# Side chains at a nanobody interface with NusG

The target was the transcription termination/antitermination protein NusG, from Bacteria candidate phyla.

Target sequence: MTEELQAPSDNHIVITQTDNPQAHWYVVHTYSGHEHKVALTLTARVKTMNLENKVFELLVPTQDKIKIHHGKKETVKEKLFPGYMLVKMIVDDDSWLAVRTTQGITGFVGIGQKPTPLPETEVNTIMKFMSQAAPKYKAAFSIGEAIKIIEGPFADFLGTVDNLDEGKGKVRVLVSIFGRETPVELDFLQVAKI

Starting nanobody, numbered sequentially along the chain: QVQLQESGGGLVQPGGSLRLSCAASGSDAFFINMGWYRQAPGKQREQVATISYPGETKYADSVKGRFTISRDNAKNTVYLQMNSLKPEDTAVYYCNAEYQYVSRGTETSWGQGTQVTVSS

Here is the predicted structure of the unmutated complex.
Amino acid sequence: MTEELQAPSDNHIVITQTDNPQAHWYVVHTYSGHEHKVALTLTARVKTMNLENKVFELLVPTQDKIKIHHGKKETVKEKLFPGYMLVKMIVDDDSWLAVRTTQGITGFVGIGQKPTPLPETEVNTIMKFMSQAAPKYKAAFSIGEAIKIIEGPFADFLGTVDNLDEGKGKVRVLVSIFGRETPVELDFLQVAKI
Amino acid sequence: QVQLQESGGGLVQPGGSLRLSCAASGSDAFFINMGWYRQAPGKQREQVATISYPGETKYADSVKGRFTISRDNAKNTVYLQMNSLKPEDTAVYYCNAEYQYVSRGTETSWGQGTQVTVSS
Repeated sequence: MTEELQAPSDNHIVITQTDNPQAHWYVVHTYSGHEHKVALTLTARVKTMNLENKVFELLVPTQDKIKIHHGKKETVKEKLFPGYMLVKMIVDDDSWLAVRTTQGITGFVGIGQKPTPLPETEVNTIMKFMSQAAPKYKAAFSIGEAIKIIEGPFADFLGTVDNLDEGKGKVRVLVSIFGRETPVELDFLQVAKI
Repeated sequence: QVQLQESGGGLVQPGGSLRLSCAASGSDAFFINMGWYRQAPGKQREQVATISYPGETKYADSVKGRFTISRDNAKNTVYLQMNSLKPEDTAVYYCNAEYQYVSRGTETSWGQGTQVTVSS
């Protein structure tokens, strides 16, 4: 029987798997824009200080966002909480000090500097949101609507939406070429609403 | 679009208390920050209190010690407990939420507002 392990992602680092009931999730502040660097630095520090039995998982919550760059879809990771990182750990004097003194960490979230754990159900909600995939093809236009072609050999031509396939992200546009309507199949990214 | 439904406003005497609630709908949205703002007649809308998903709060100086913001993440509901109310707290109170749908950037919605009147 072959069991496949789930590979760690850039935003979720598993140092040590644990089911220790003393382990809880905590929130730390970081300098904004440094969250991933801080996560890597803390990981290395935990190993150097032999704290793998106290500091178990690091999470920098992100959500994939689709951007259009030079007419192409690109997926980028955007942070849900800039300046925050989540740490699954057992808090004691040694682990607290290791985390608190890591370059780029400014402190724990909590009451009077005491770390306040975030319930695991709320962390699971964050993780589910991070991993969700939704259909990425949603037309901003409808059948019969006037549109402008913004890329390809028919760029700057105007046309009318004849058909949509949201499942494949394709649109059929009737373009007037030399006085005749010509159907052209385009990607949603190649057209814009007037 | 996320819809925000406010409740709990009303008329109260100085020194009294009110508790505002705001329920957010949008089951596929993740609510990052929620908060309360207020607008008195002839004045600009001002922040009263905000709370992040992990529970970090911020308050306007004028309400610190009297108002408490909280949220129930399972219900996507934010609350404002208003104690020791003063006539200058009279305003329309608006719920605000910052949220994301999957693969979209941060969006913002406002509630319709609920009137709070503090007078003898």

All structures and binding outcomes here were computed, so they describe predicted interface quality and have not been tested by experiment.

## CDR1 and CDR3 around target Phe81, Phe129 and Asp64

The first mutant, F30L, was predicted to impair binding severely. In the starting design, Phe30 of CDR1 lay against target Phe81, Ile126 and Phe129; with leucine, the nanobody could not be placed reliably. Leucine is also hydrophobic, so this patch probably needed the size or flat face of the ring.

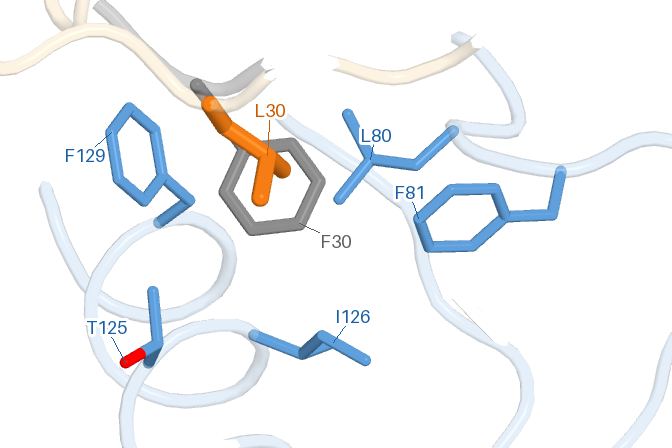
F30L near target Phe81, Ile126 and Phe129, with the old side chain in gray, the new one in orange and target residues in blue. The close-ups each come from a single predicted structure, whose polar contacts are dashed; only those that persist from model to model count as bonds in the text.

With Q100F, computed binding went down sharply. Gln100 of CDR3 had rested on target Phe129. Another aromatic ring might seem a natural partner there, yet in this setting no credible complex formed, and the contacts did not reveal why.

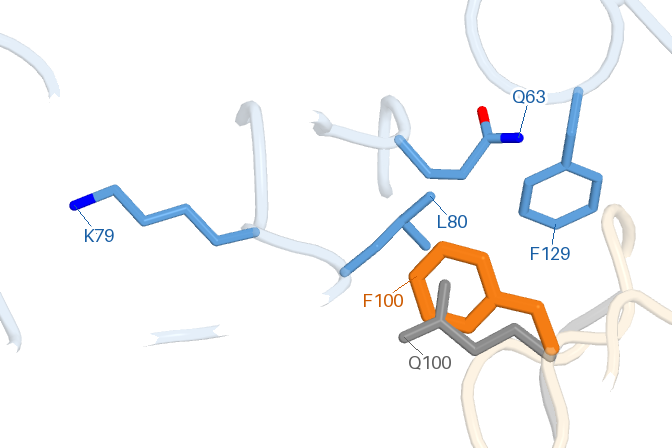
Q100F beside target Gln63, Leu80 and Phe129.

D28N+S103N also sent computed binding far down. Asp28 of CDR1 had only grazed target Phe129, while Ser103 of CDR3 had hydrogen-bonded to the backbone of target Asp64. A larger side chain may have fitted poorly so near that backbone, but the mutant's placement was uncertain and the substitutions could not be separated.

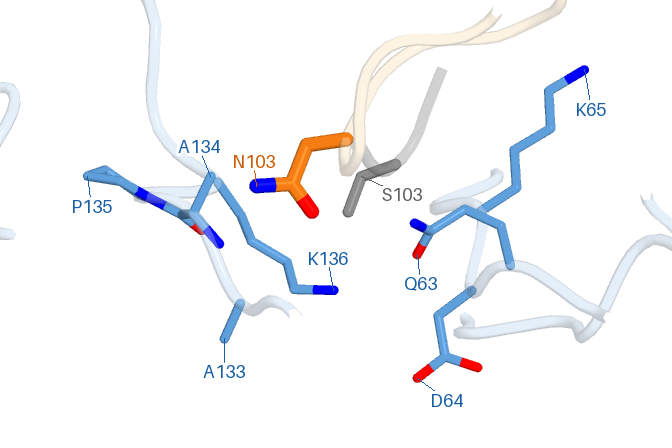
S103N among target Asp64, Lys65 and Ala134.

I32L+S103D was predicted to impair binding. In CDR1, Leu32 kept the contact that isoleucine had made with target Phe81. Binder Asp103 lost serine's hydrogen bond to target Asp64 and found no lasting partner. Aspartate cannot donate a hydrogen bond as a hydroxyl does, which may have mattered, though leucine's different shape could also have contributed.

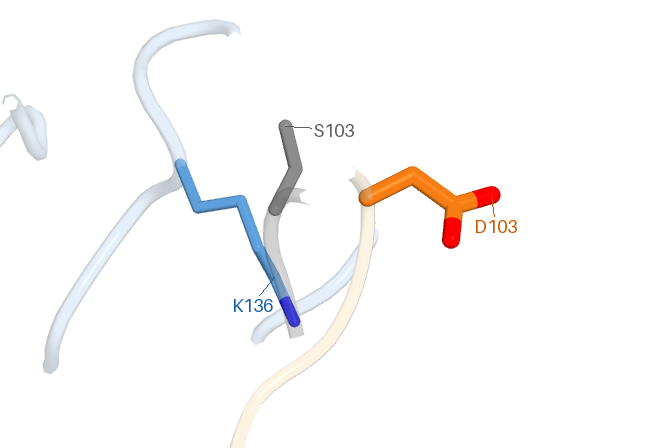
S103D shown with target Lys136.

For F30W+S103A, computed binding went down steeply, and no dependable complex emerged. Tryptophan may have been too bulky for binder Phe30's place among target Phe81, Ile126 and Phe129, while alanine removed the hydroxyl that had reached the backbone of target Asp64. Either could have been responsible.

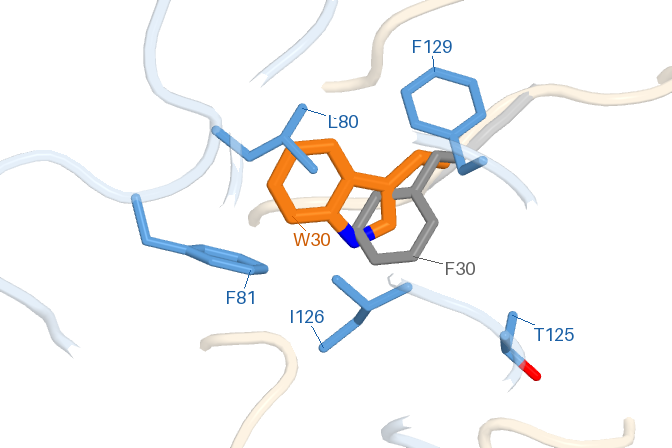
F30W against target Phe81, Ile126 and Phe129.

## CDR2 and the surface around target Phe81 and Tyr84

I32S+Y53T was predicted to impair binding greatly. Binder Ile32 and Tyr53 had both leaned on target Phe81, and Tyr53, in CDR2, had also met target Ile126 and Glu122, hydrogen-bonding to the latter's backbone. Small polar replacements probably left this largely nonpolar surface poorly covered, and the binding mode became uncertain. The starting design was still the running best.

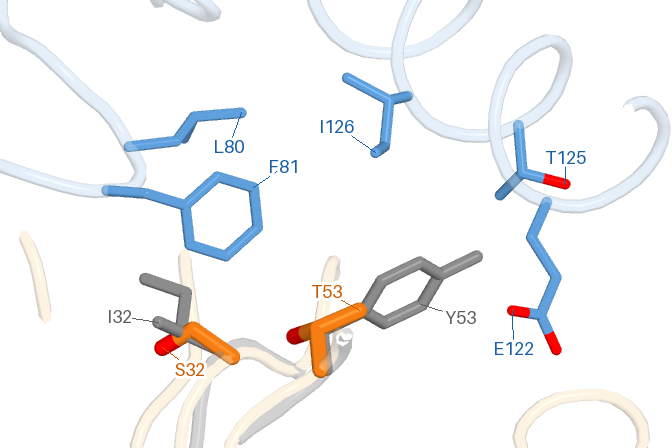
I32S+Y53T near target Phe81, Glu122 and Ile126.

Computed binding went up with S52E+P54F, which became the running best. In CDR2, Pro54 had contacted target Val27 and Phe81; Phe54 kept these and extended to target Tyr84, Leu86, Leu118 and Ile126. Binder Ser52 had only brushed target Tyr84, whereas the longer Glu52 hydrogen-bonded to it. Filling a hydrophobic hollow and adding a polar bond beside it plausibly both helped, though neither was tested alone. The gain came even though binder Tyr53 let go of target Glu122 and binder Ser103 lost its bond to target Asp64.

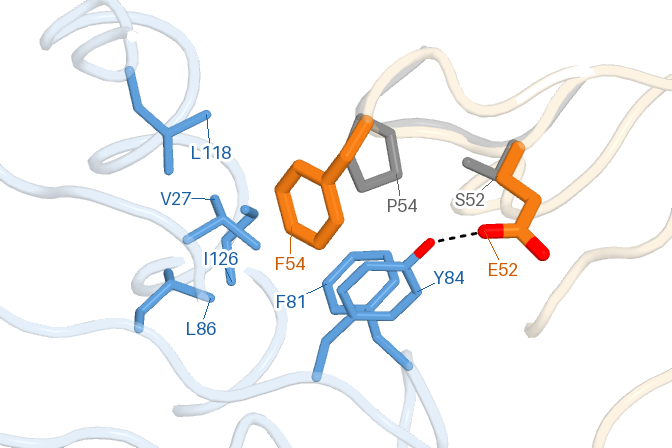
S52E+P54F with target Val27, Phe81, Tyr84, Leu86, Leu118 and Ile126.

On this new background, Y53K+R104S drove computed binding far down. Binder Tyr53 had covered target Phe81 and Ile126, while Arg104 of CDR3 had scarcely reached target Lys65. The mutant had no trustworthy placement. Trading a ring for a flexible, charged chain on a hydrophobic surface seemed the likelier cause.

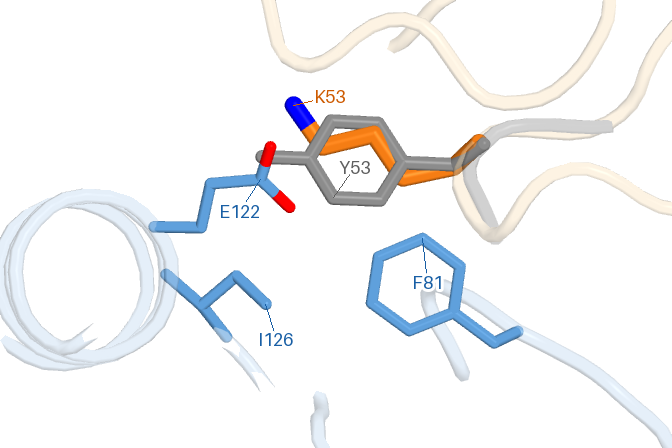
Y53K beside target Phe81, Glu122 and Ile126.

E52Y+R104G was predicted to impair binding. Binder Tyr52 only skimmed target Tyr84, losing glutamate's hydrogen bond, while Gly104 gained a bond from its backbone to target Lys65. Elsewhere, binder Tyr53 and Glu56 picked up target Glu122 and Val109, respectively, and binder Phe30 lost target Thr125. The missing bond to Tyr84 may have outweighed the gains, but too much changed to be sure.

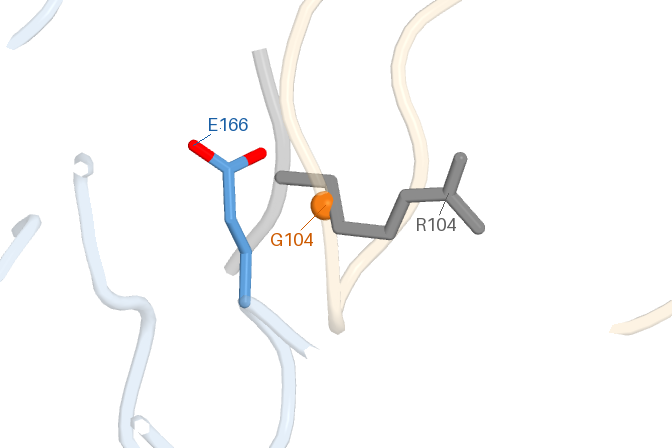
R104G shown with target Glu166.

## CDR3 near target Lys65 and Phe129, with the CDR2 contacts

G105H left computed binding about the same and was not kept. Histidine, like glycine at this CDR3 position, made only glancing contact with target Lys65. Binder Ser103 regained its bond to the backbone of target Asp64 while binder Gln100 came away from target Phe129, changes that may have offset each other.

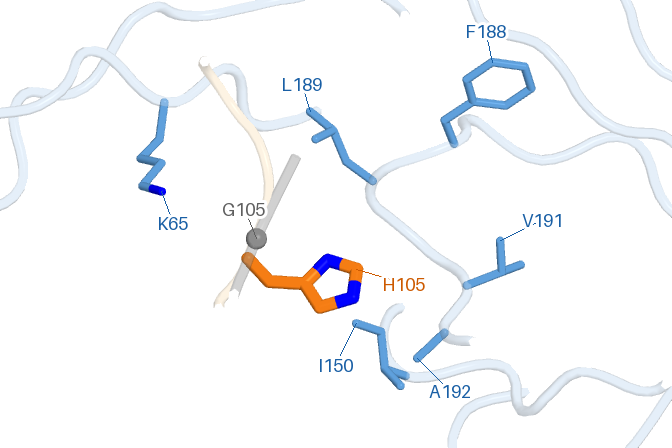
G105H with target Lys65, Ile150 and Phe188.

E56T+Y101W made little difference to predicted binding, so the running best stood. Glu56 of CDR2 had rested against target His29, and the shorter threonine hardly reached that residue or target Tyr84. In CDR3, Tyr101 had grazed target Phe129, whereas Trp101 bonded to target Lys65 through backbone. A small loss and a small gain may have balanced.

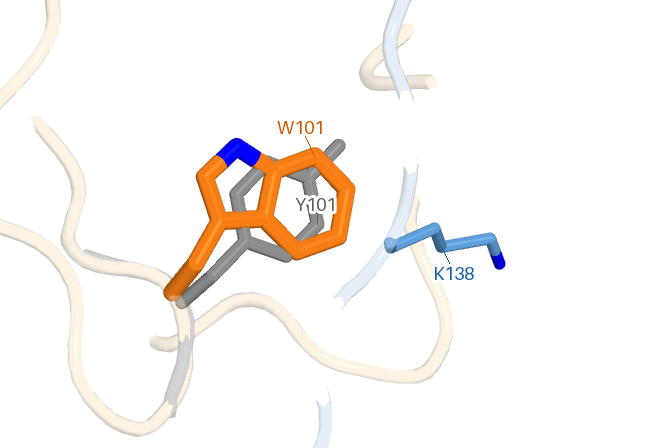
Y101W shown with target Lys138.

With F54S+V102I, computed binding went down drastically, leaving no convincing complex. Serine could hardly fill the hollow that binder Phe54 had occupied among target Val27, Phe81, Leu86 and their neighbors, which was the likeliest explanation. However, binder Val102 had sat against target Phe129 and Gln132, where isoleucine's extra bulk might also have hurt.

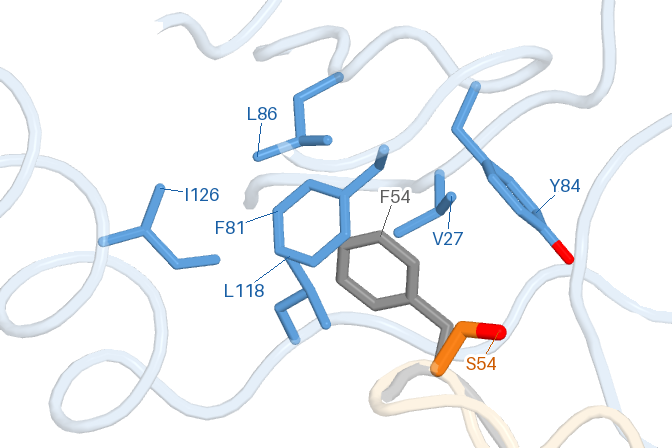
F54S among target Val27, Phe81, Leu86 and Leu118.

Computed binding held roughly steady with Y101N+T106G, which was set aside. Binder position 101 exchanged a faint contact with target Phe129 for an equally faint one with target Gln63, and position 106 had no persistent partner before or after. These CDR3 side chains apparently contributed little at this stage.

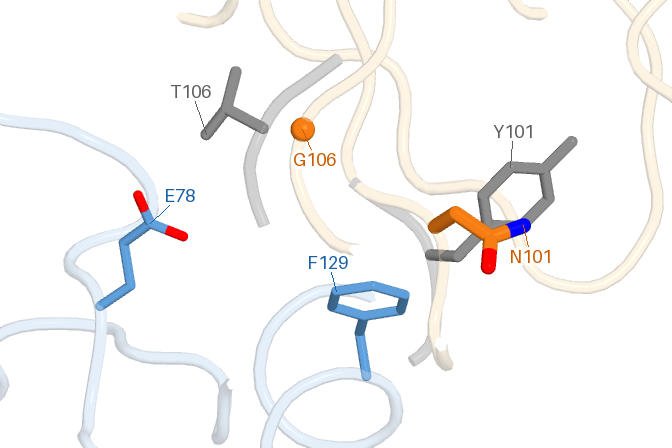
Y101N+T106G near target Glu78 and Phe129.

Q100V was predicted to leave binding essentially unchanged. Binder Val100 retained glutamine's contact with target Phe129 and added target Gln63 and Leu80. A nonpolar side chain was therefore tolerated here, but the wider contact brought no clear benefit, and it was not carried forward.

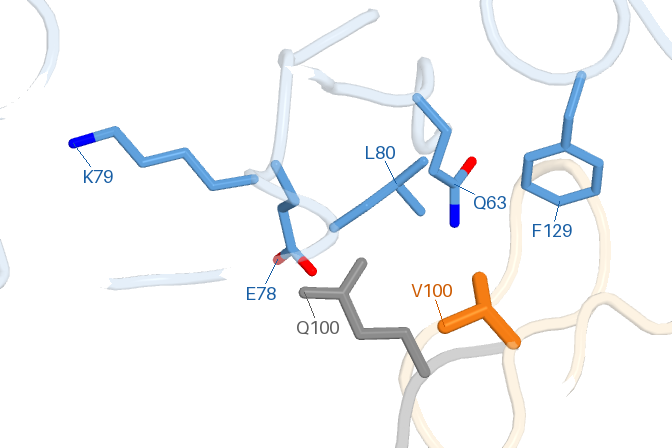
Q100V beside target Gln63, Leu80 and Phe129.

Y53N+F54Y was predicted to impair binding heavily, and the nanobody's position could no longer be modelled with confidence. Asparagine removed the binder ring that had covered target Phe81 and Ile126. Tyrosine added a hydroxyl to the ring in the neighboring hollow, where burying an unpaired polar group could be costly. The pairing left each one's share unknown.

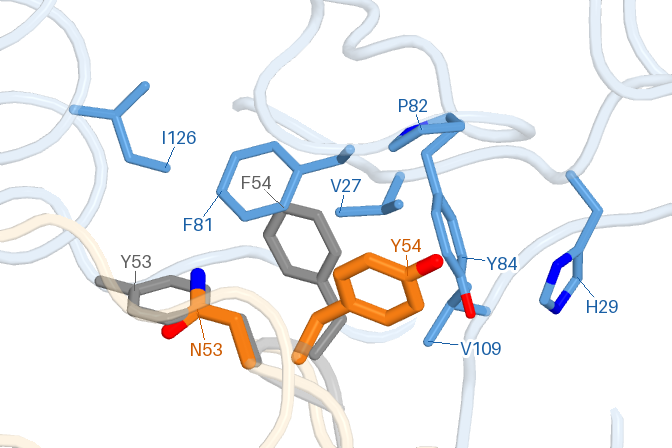
Y53N+F54Y with target Val27, Phe81, Tyr84 and Ile126.

## The target's Gln132 loop and Asp64 strand

With D28N alone, computed binding went up, and this mutant became the running best. Binder Asp28 had by now no stable target contact, while Asn28 lightly touched target Phe129 and Gln132. Binder Ser103 also gained a backbone-to-backbone hydrogen bond with target Asp64. Such light touches explained little, but removing the charge may have let the loops settle better. The result cast suspicion on S103N in the earlier D28N+S103N mutant, although the backgrounds differed.

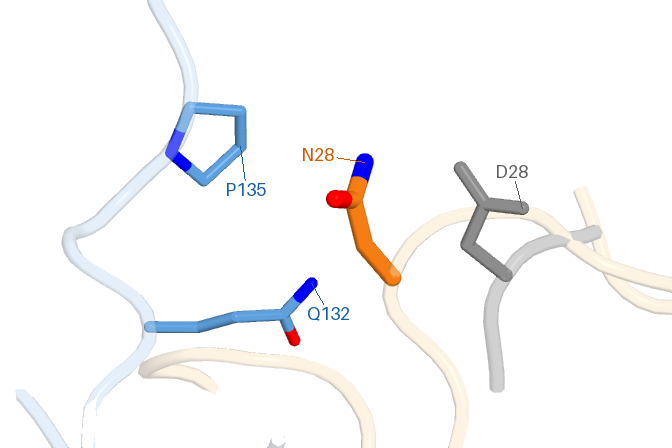
D28N near target Gln132 and Pro135.

Y53L+S103N brought computed binding far down, with no reliable docking. In the running best, binder Ser103 had paired its backbone with target Asp64 and Ile66 and nestled against target Ile66 and Ala134. Asparagine may have crowded that pairing, and leucine may have been a poor stand-in for binder Tyr53 on target Phe81 and Ile126.

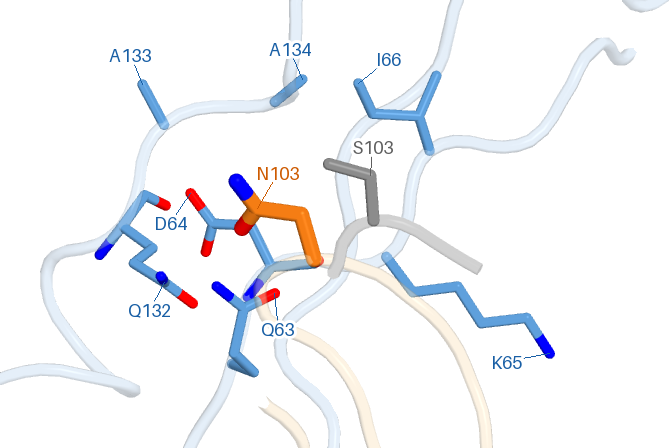
S103N among target Asp64, Ile66 and Ala134.

Q100F+S103G was predicted to improve binding and was carried forward. Binder Gln100 had by now contacted target Glu78, Leu80 and Phe129 and bonded to the backbone of target Lys79. Phe100 gave up that bond but kept the packing and extended it to target Gln63 and Asp64. Binder Gly103 preserved the backbone pairing with target Asp64 and Ile66, which needed no side chain. Binder Asn28 also gained a hydrogen bond to target Gln132, and binder Val102 reached target Gln63 and Ala134.

Q100F alone had sharply lowered computed binding in the starting design, so its effect depended on context. Glycine's flexibility may have helped CDR3 accommodate the ring, or the substitutions already retained may have done so.

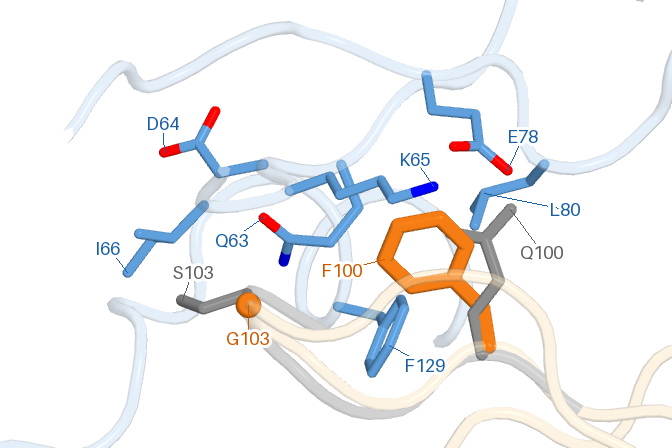
Q100F+S103G with target Gln63, Asp64, Ile66, Glu78, Leu80 and Phe129.

## The interface as a whole

The best design overall carried D28N+S52E+P54F+Q100F+S103G. Its interface was modelled with confidence, and its predicted binding was far better than that of the starting nanobody.

Final sequence: QVQLQESGGGLVQPGGSLRLSCAASGSNAFFINMGWYRQAPGKQREQVATIEYFGETKYADSVKGRFTISRDNAKNTVYLQMNSLKPEDTAVYYCNAEYFYVGRGTETSWGQGTQVTVSS

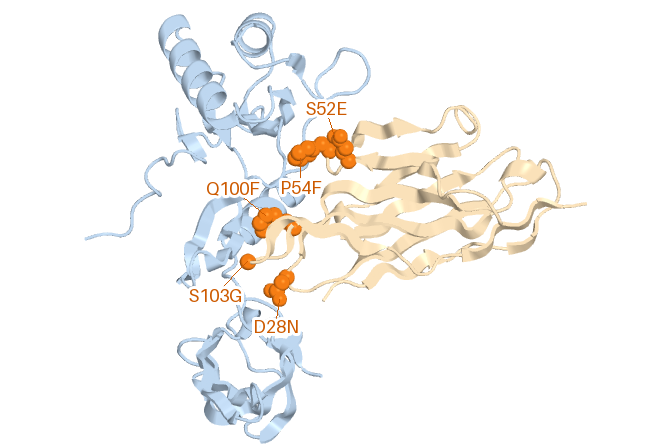
The final complex, with the target in pale blue, the binder in pale orange and side chains that differ from the start as orange spheres.

The predictions favored aromatic cover for the target's hydrophobic surface. Binder Phe30 and Tyr53, supported by Ile32, gathered around target Phe81, while binder Phe54 reached into the hollow lined by target Val27, Leu86 and Leu118. Binder Phe100 and Val102 joined Phe30 on target Phe129, though Phe100 was favored only alongside the other retained substitutions.

Around this core, the favored design used hydrogen-bonding side chains: binder Glu52 to target Tyr84, Glu56 to target His29, framework Asn73 to target Glu122, Thr106 to target Glu78, and a neutral Asn28 to target Gln132. At binder position 103, glycine or serine allowed backbone pairing with the target's Asp64 strand. Binder positions 56, 101, 105 and 106 tolerated the substitutions tried.

The predictions argued against replacing binder Phe30, even with hydrophobic leucine. Less directly, since the evidence came from paired substitutions, they also disfavored replacing binder Tyr53 or Phe54, giving up Glu52's hydrogen bond, and placing asparagine or aspartate at position 103.